The starting design is a 68-residue minibinder modelled against the ribonuclease VapC from Spirosomataceae. Every structure and outcome described here comes from computation, and none has been measured.

Target: MVIDTSLLIEHLRATDKTQTTLATLPSGVAFFVSSITIYELYCGVKQPSHAIDIERLIKRITELPFDKLVAIQAGLIYSQLKRKNKMIGTGDILIAATALVYNQPVKTLNVKDFSRIDGLHLL

Starting design: SLEEIRRLLRAIEAATRLIPLLKEQIKRNAAEGDDTAPEILRHIGVLLRQIRRNAARAERDYEEIRSQ

Predicted starting complex, target first:
């Protein structure tokens, strides 16, 4: 499954990391992150300790790269949502495109926005 | 149908793209002193079984189209 930025932010901010959504996910499932999620996490860095925490969190999660296939898929999603007047944030479009290219479901705290994307599996 | 065969081939391609990424993750984790090979190899095994099942379904659908 692709882990959305929202789950990782929740985990990074939590005092009790055993109670986060990320901590409740089944251990028998492969977890992935989009390169866009990595970008979004580092946008929130205000001091060096934040970057250390992010690196520690993501180094054991497999990254799904942003390439031409993902870019094409993202453009198609953008066009569909624009026609429907149901636009969502660019980061969410790019993450969803990554999940579709790699045939993976998405786990997110922002179900409302991701549910607008046809063919995307949400957990 | 031809649409189902195309869907199955796309699923095979997606699973095939994941395997080298997971293999590279084993190497990175081992360099950090973490042995994640048993867990990650299990996930690769799941992907290989999915590839095998999807290929068998695509072959069956193709034979059904040919016999019509």
């Amino acid at each position: 499954m692709v882990i959305d930025t929202s789950l990782l932010i929740e985990h990074l901010r939590a005092t009790d990391k055993t109670q986060t959504t990320l901590a409740t996910l089944p251990s028998g499932v492969a977890f992935f992150v989009s390169s866009i999620t990595i970008y979004e996490l580092y946008c929130g860095v205000k001091q060096p300790s934040h970057a250390i925490d992010i690196e520690r969190l993501i180094k054991r999660i497999t990254e799904l790269p942003f390439d031409k296939l993902v870019a094409i898929q993202a453009g198609l999603i953008y066009s569909q949502l624009k026609r429907k007047n149901k636009m969502i944030g660019t980061g969410d479009i790019l993450i969803a495109a990554t999940a579709l290219v790699y045939n993976q479901p998405v786990k997110t705290l922002n179900v409302k926005d991701f549910s607008r994307i046809d063919g995307l599996h949400l957990l | 149908s031809l649409e189902e065969i195309r869907r199955l081939l796309r699923a095979i391609e997606a699973a095939t793209r994941l395997i080298p990424l997971l293999k590279e993750q084993i190497k990175r984790n081992a360099a950090e002193g973490d042995d994640t090979a048993p867990e990650i190899l299990r996930h690769i095994g799941v992907l290989l079984r999915q590839i095998r099942r999807n290929a068998a379904r695509a072959e069956r659908d193709y034979e059904e189209i040919r016999s019509q």

The binder lies on the target mainly through helix 1. Its Ala14, Arg17, Leu18, Leu21 and Leu22 cover a surface that includes target Phe32, Thr62, Pro65 and Tyr102. Further along, binder Gln25 hydrogen-bonds to the backbone of target Lys59, while binder Glu32 and Asp34 form salt bridges with target Lys59 and Arg60, respectively. From helix 2, His43 rests against target Val29 and Ala30.

## Variant 1

Should you prioritize E13R with L18K when choosing binders to make?

Prediction: No, binding falls sharply. Both sites are in helix 1, where Glu13 grazes target Leu69 and Leu18 sits against target Phe32 and Tyr102. The variant has no reliable placement. A charged lysine facing those aromatic rings is a plausible cause, though E13R may contribute.

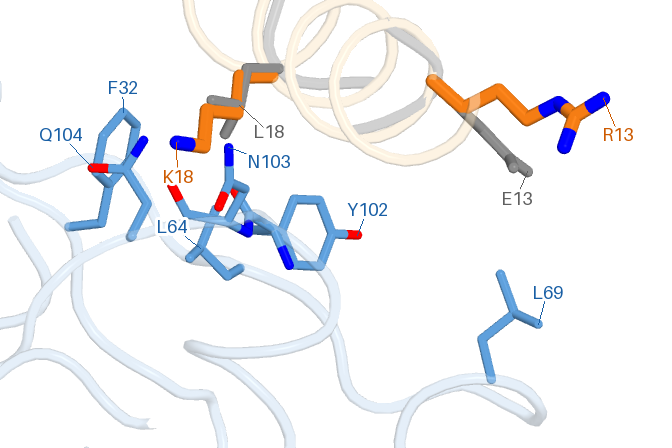
L18K and E13R laid onto the earlier pose, with old side chains gray, new ones orange and target residues, including Phe32, Leu69 and Tyr102, blue. These views use one predicted model apiece and draw its polar contacts as dashes; a bond that most other predictions lack is treated as absent in the text.

## Variant 2

Would you expect A14T with H43M to loosen the binder's hold?

Prediction: Yes, it loosens. Binder Ala14 fits against target Tyr102 and Asn103, and binder His43 against target Val29 and Ala30. Branched threonine may crowd alanine's spot, but the new pose is too uncertain to show this.

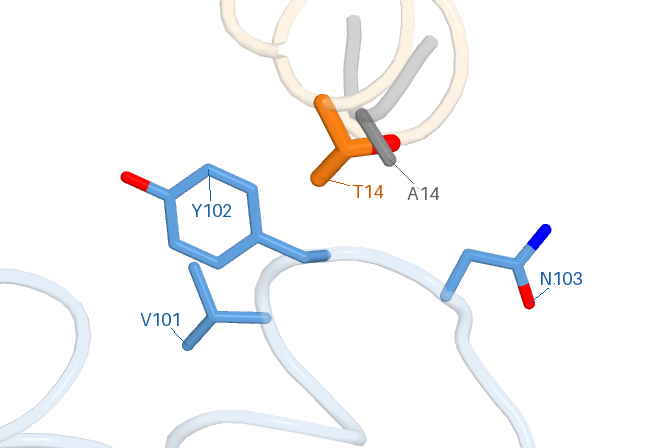
A14T beside target Val101, Tyr102 and Asn103.

## Variant 3

Say we introduce A14G, A15N, N29D and E32D. Gain, loss or no real change in predicted binding?

Prediction: Gain, and this becomes the running best. On helix 1, Asn15 hydrogen-bonds to target Asn103, where alanine had no lasting contact. Asp29 turns a glancing approach into a salt bridge with target Arg60, Asp32 keeps the bridge to target Lys59, and Gly14 only brushes the surface. The new polar contacts probably help, although no mutation can be credited alone.

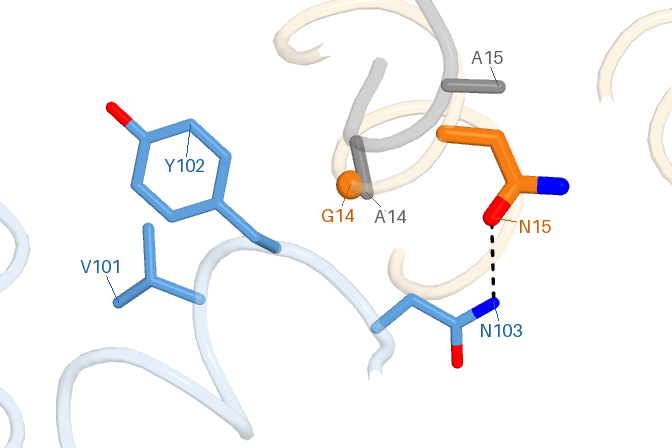
A14G and A15N near target Val101, Tyr102 and Asn103.

## Variant 4

Would R17K, L21Q, Q25N and D32Y together give you a better binder?

Prediction: No, a far worse one, with no settled pose. In the running best, Arg17 and Gln25 hydrogen-bond to the target backbone at Val101 and Lys59, Leu21 covers target Pro65 and Tyr102, and Asp32 pairs with target Lys59. Shortening the hydrogen-bond donors, making position 21 polar and removing a charge could each hurt.

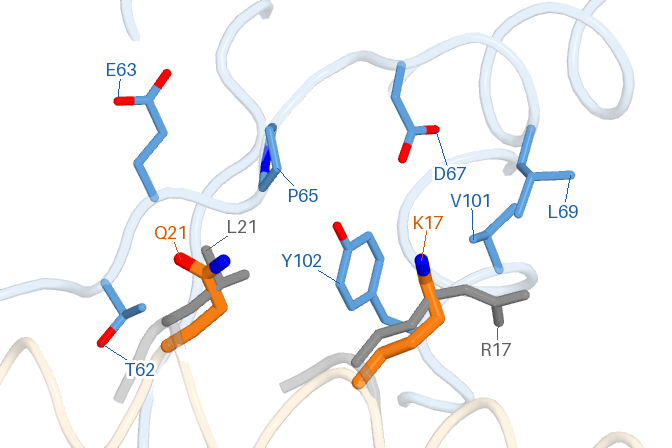
R17K and L21Q with target Pro65, Leu69, Val101 and Tyr102.

## Variant 5

Is the binder predicted to bind better with D29E?

Prediction: No, worse. Asp29 forms a salt bridge with target Arg60, whereas Glu29 only skims it and neighbouring Lys59. Binder Gln25 also loses its hydrogen bond to target Thr62. Since the charge is unchanged, glutamate's extra carbon probably puts the acid group out of position.

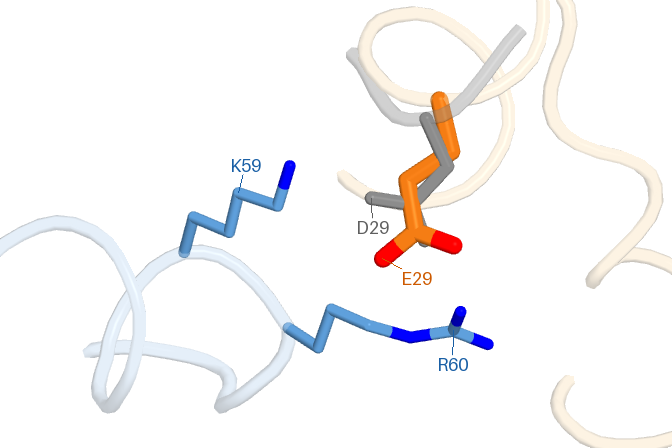
D29E beside target Lys59 and Arg60.

## Variant 6

Is the A11L variant likely to gain or lose affinity?

Prediction: Likely to lose it. Ala11, in helix 1, hardly reaches target Asn103, while Leu11 presses against it and adds a backbone hydrogen bond. Binder Arg17 gains a salt bridge to target Asp67, and binder Leu18 loses touch with target Gln104. These contacts do not readily explain the loss.

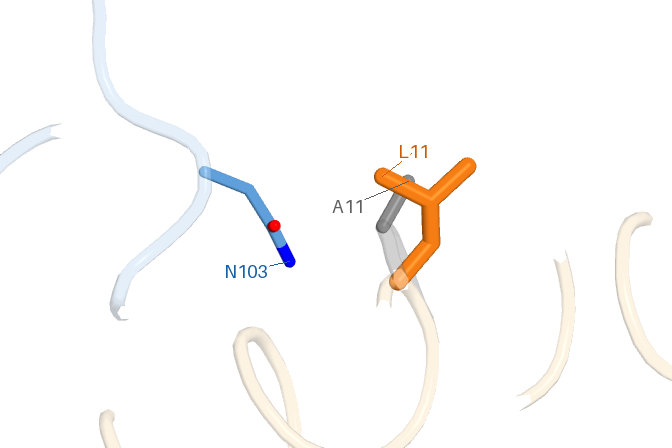
A11L next to target Asn103.

## Variant 7

Should G14W with E39L move up your list of binders to make?

Prediction: No, binding drops steeply, and no dependable pose emerges. Binder Gly14 lies close to target Val101, Tyr102 and Asn103, probably leaving too little room for tryptophan. Glu39, in helix 2, only grazes target Ser27, making its replacement the less obvious suspect.

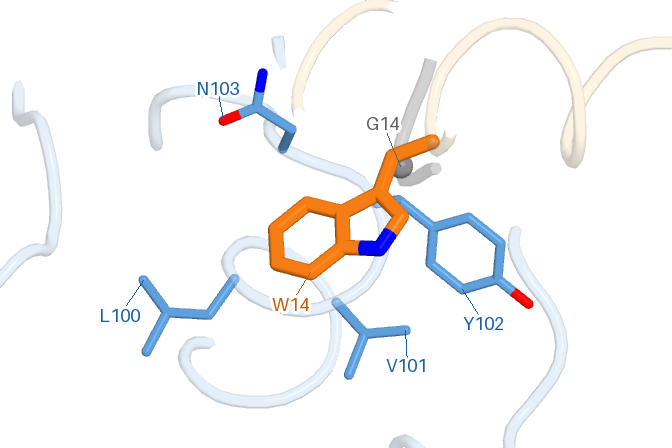
G14W with target Leu100, Val101, Tyr102 and Asn103.

## Variant 8

Would you expect L41E with H43G to weaken the hold on the target?

Prediction: No, the hold is about the same, and the pair is not kept. Position 41 in helix 2 has no lasting target contact either way, and Gly43 gives up histidine's packing against target Val29 and Ala30. Binder Leu18 picks up target Leu64, while binder Asp29 loses its bridge to target Arg60. The histidine appears dispensable.

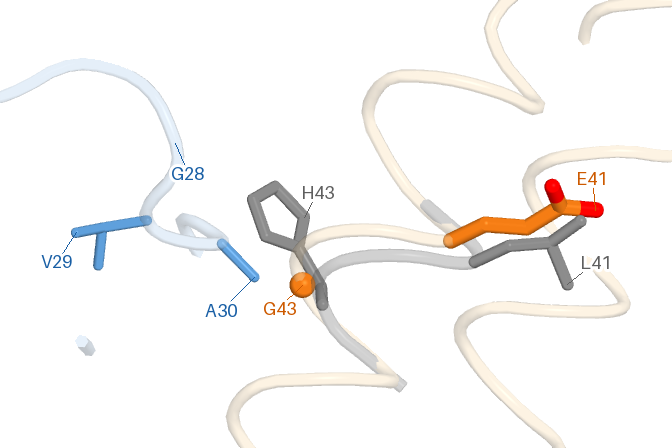
H43G and L41E, shown with target Gly28, Val29 and Ala30.

## Variant 9

Suppose we add R17M, L22D, E39Y and L47V. Gain, loss or no real change?

Prediction: A large loss of binding, with the placement unresolved. Binder Arg17 had contacted target Leu69, Val101 and Tyr102, and binder Leu22 had covered target Phe32 and Thr62. Aspartate probably suits that patch poorly, since burying a charge is costly. Glu39 and Leu47, in helix 2, had only marginal contacts.

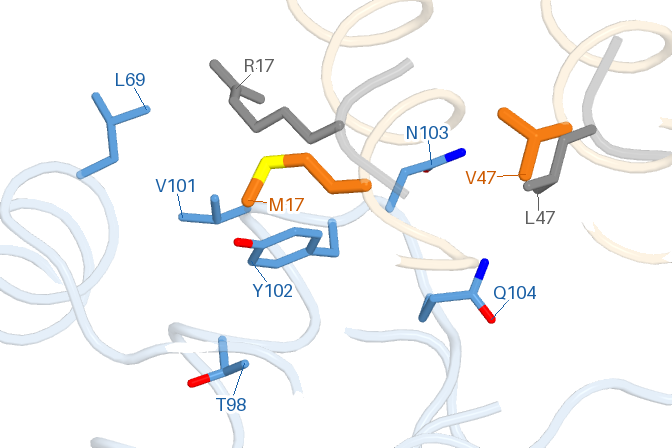
R17M and L47V laid onto the earlier pose, with target Leu69, Val101, Tyr102 and Gln104.

## Variant 10

Would ordering L18H give you a better binder than the running best?

Prediction: No, a much worse one. Binder Leu18 nestles among target Phe32, Tyr102 and Gln104, and with histidine there the binder cannot be placed reliably. This lone mutation suggests that a rigid, polar ring fits badly in the largely hydrophobic site.

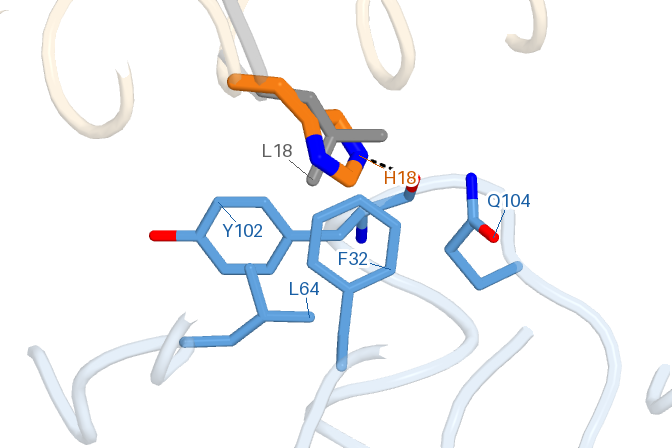
L18H among target Phe32, Leu64, Tyr102 and Gln104.

## Variant 11

Does modelled binding improve with D34I?

Prediction: Yes, and D34I joins the running best. In the binder's loop, Ile34 gives up aspartate's salt bridge to target Arg60 but still leans on that residue. Binder Leu18 gains target Leu64, while binder Asp32 stops packing against target Lys59. Arginine has a hydrocarbon stem, which isoleucine may cover while nearby binder acids satisfy the charge.

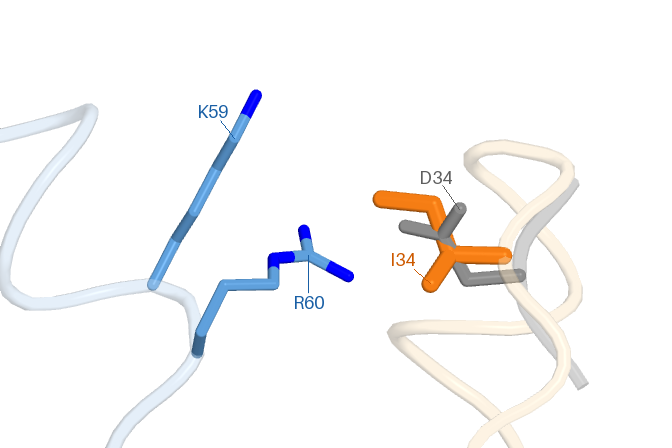
D34I beside target Lys59 and Arg60.

## Variant 12

Is L21V with R42A likely to raise or lower affinity?

Prediction: Likely to lower it greatly. Binder Leu21 lies against target Leu64, Pro65 and Tyr102, which the shorter valine scarcely reaches. Binder Leu18 and Leu22 also shed contacts, and Gln25 loses its hydrogen bond to target Lys59. Position 42 has no stable contact before or after, so valine is the likelier cause.

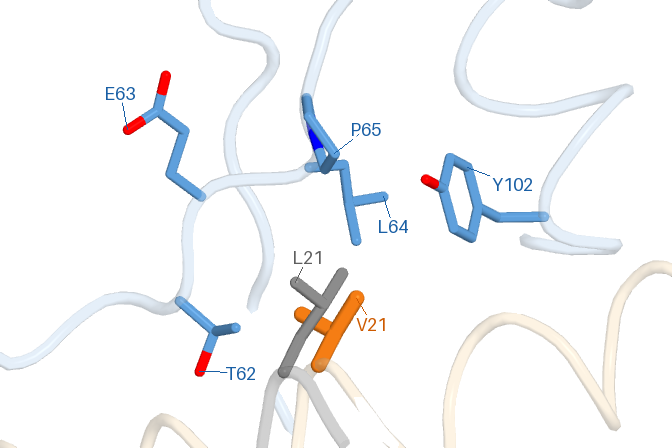
L21V with target Leu64, Pro65 and Tyr102.

## Variant 13

Should you give priority to L18A with H43G?

Prediction: Yes, binding rises, and both mutations are carried forward. Ala18 keeps only target Phe32 from leucine's partners, and Gly43 just skims the target loop from Gly28 to Ala30. Meanwhile binder Leu22, Gln25 and Arg42 gain packing against target Ala30, Thr62 and Gly28, respectively, though Gln25 loses its hydrogen bond to Thr62. The smaller side chains may let both helices settle closer.

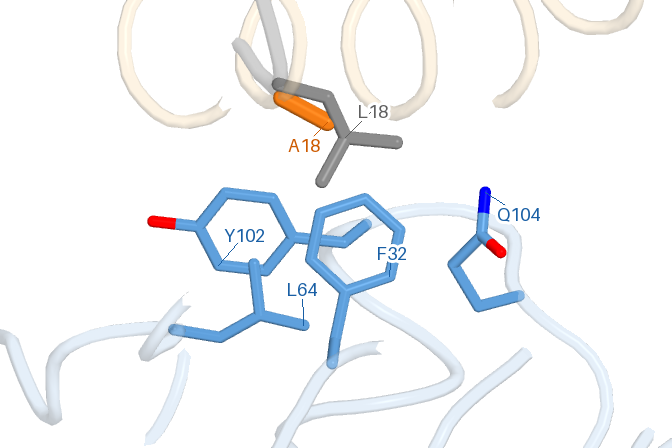
L18A with target Phe32, Leu64, Tyr102 and Gln104.

## Variant 14

Would you expect A11G with L22F to loosen the binder's grip?

Prediction: Yes, considerably. Binder Phe22 keeps target Phe32 and Thr62 but loses Ala30, and the recently gained packing by binder Gln25 and Arg42 disappears. Gly11 trades packing against target Asn103 for a backbone hydrogen bond. The larger ring may prop the binder away, and glycine may destabilize the helix.

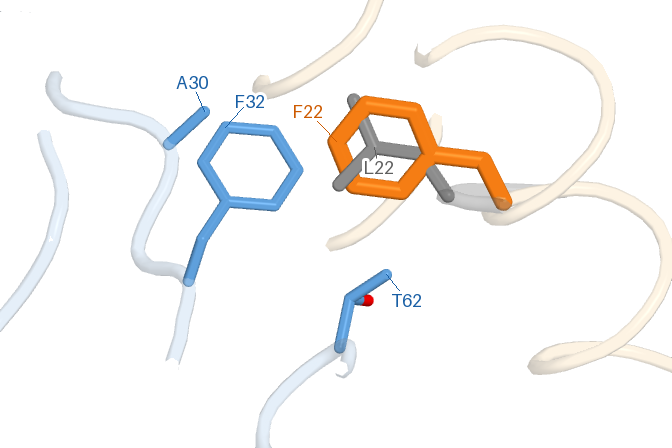
L22F near target Ala30, Phe32 and Thr62.

## Variant 15

Say we build in Q25Y and R42H. Gain, loss or no real change?

Prediction: A large loss of binding, leaving no trustworthy pose. Binder Gln25 had hydrogen-bonded to the backbone of target Lys59 and rested on target Thr62, while binder Arg42 met target Gly28. Bulky tyrosine probably cannot reproduce glutamine's bond, though either mutation could be responsible.

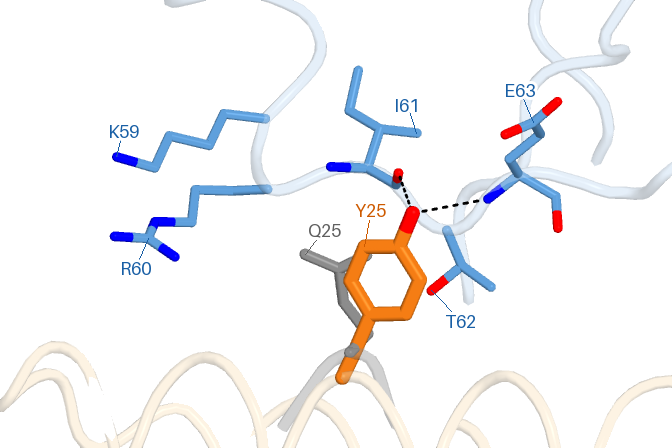
Q25Y alongside target Lys59 through Glu63.

## Variant 16

Would ordering P20G get you a better binder?

Prediction: No, an equivalent one, so Pro20 stays. Neither proline nor glycine makes a lasting target contact from this spot in helix 1. Both are poor helix formers, which may be why the swap matters little.

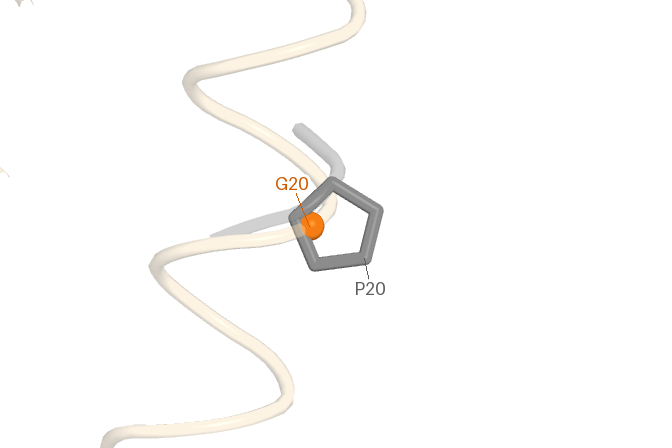
P20G, with no target residue close enough to draw.

## Variant 17

Is binding expected to be better with E59R and D61A?

Prediction: Yes, better, making this the running best. Both sites lie in helix 2, without stable target contact before or after, so the contacts offer no explanation. An effect on overall charge or helix stability is possible.

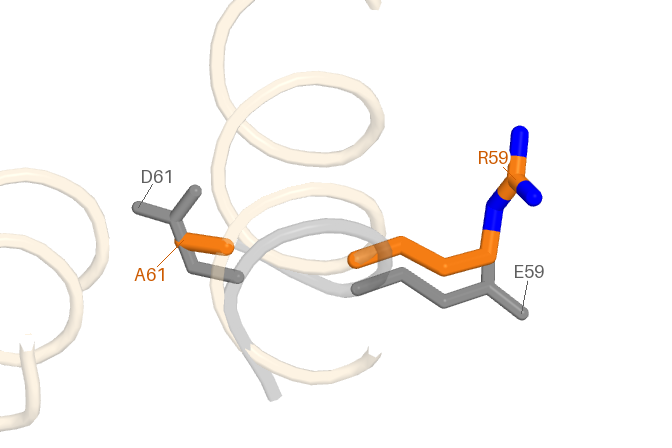
E59R and D61A, with no target residue near enough to show.

## Variant 18

Are G14S, A18G, R42H and N54H together likely to bring a gain or loss of affinity?

Prediction: Likely a large loss. Gly18 gives up alanine's contact with target Phe32. Binder Ser14 and His42 gain hydrogen bonds to the target backbone at Val101 and Gly28, while position 54 stays off the interface. Those bonds may fail to offset lost hydrophobic packing and a more flexible helix.

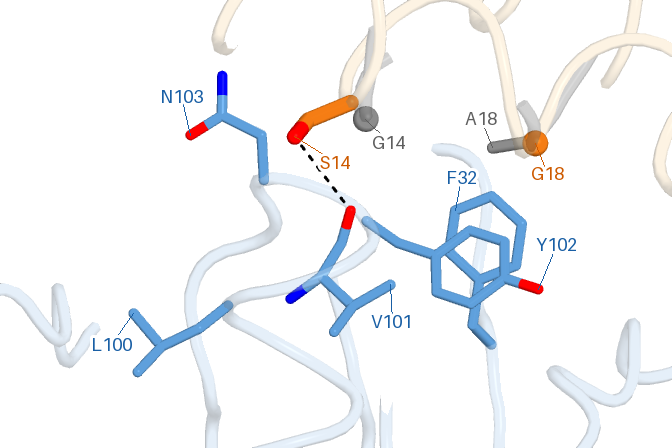
G14S and A18G with target Phe32, Val101, Tyr102 and Asn103.

## What the target wants

The best design overall is variant 17, predicted to bind far better than the start, with a confidently modelled interface. It carries A14G, A15N, L18A, N29D, E32D, D34I, H43G, E59R and D61A.

Final design: SLEEIRRLLRAIEGNTRAIPLLKEQIKRDAADGIDTAPEILRGIGVLLRQIRRNAARARRAYEEIRSQ

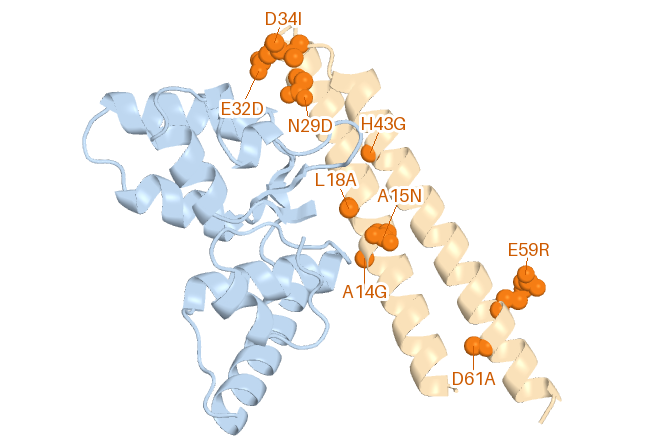
The final complex, with the target pale blue, the binder pale orange and side chains that differ from the start as orange spheres.

The predictions favor a hydrophobic centre on helix 1, with Ala18 and Leu22 against target Phe32, and Leu21 against target Leu64, Pro65 and Tyr102. Around it, binder Arg17 rests on target Tyr102, while the amides of Asn15 and Gln25 hydrogen-bond to target Asn103 and the Lys59 backbone. Target Arg60 is best served by short acids at binder positions 29 and 32 and a nonpolar Ile34. Glycine at 14 and 43 appears to allow a close fit, with binder Arg42 reaching target Gly28.

The predictions argue directly against binder Leu11, His18 and Glu29. Less certainly, because these mutations come in groups, they discourage larger residues at 14, lysine or glycine at 18, shorter or polar residues at 21, charged or aromatic residues at 22, and replacing Arg17 or Gln25.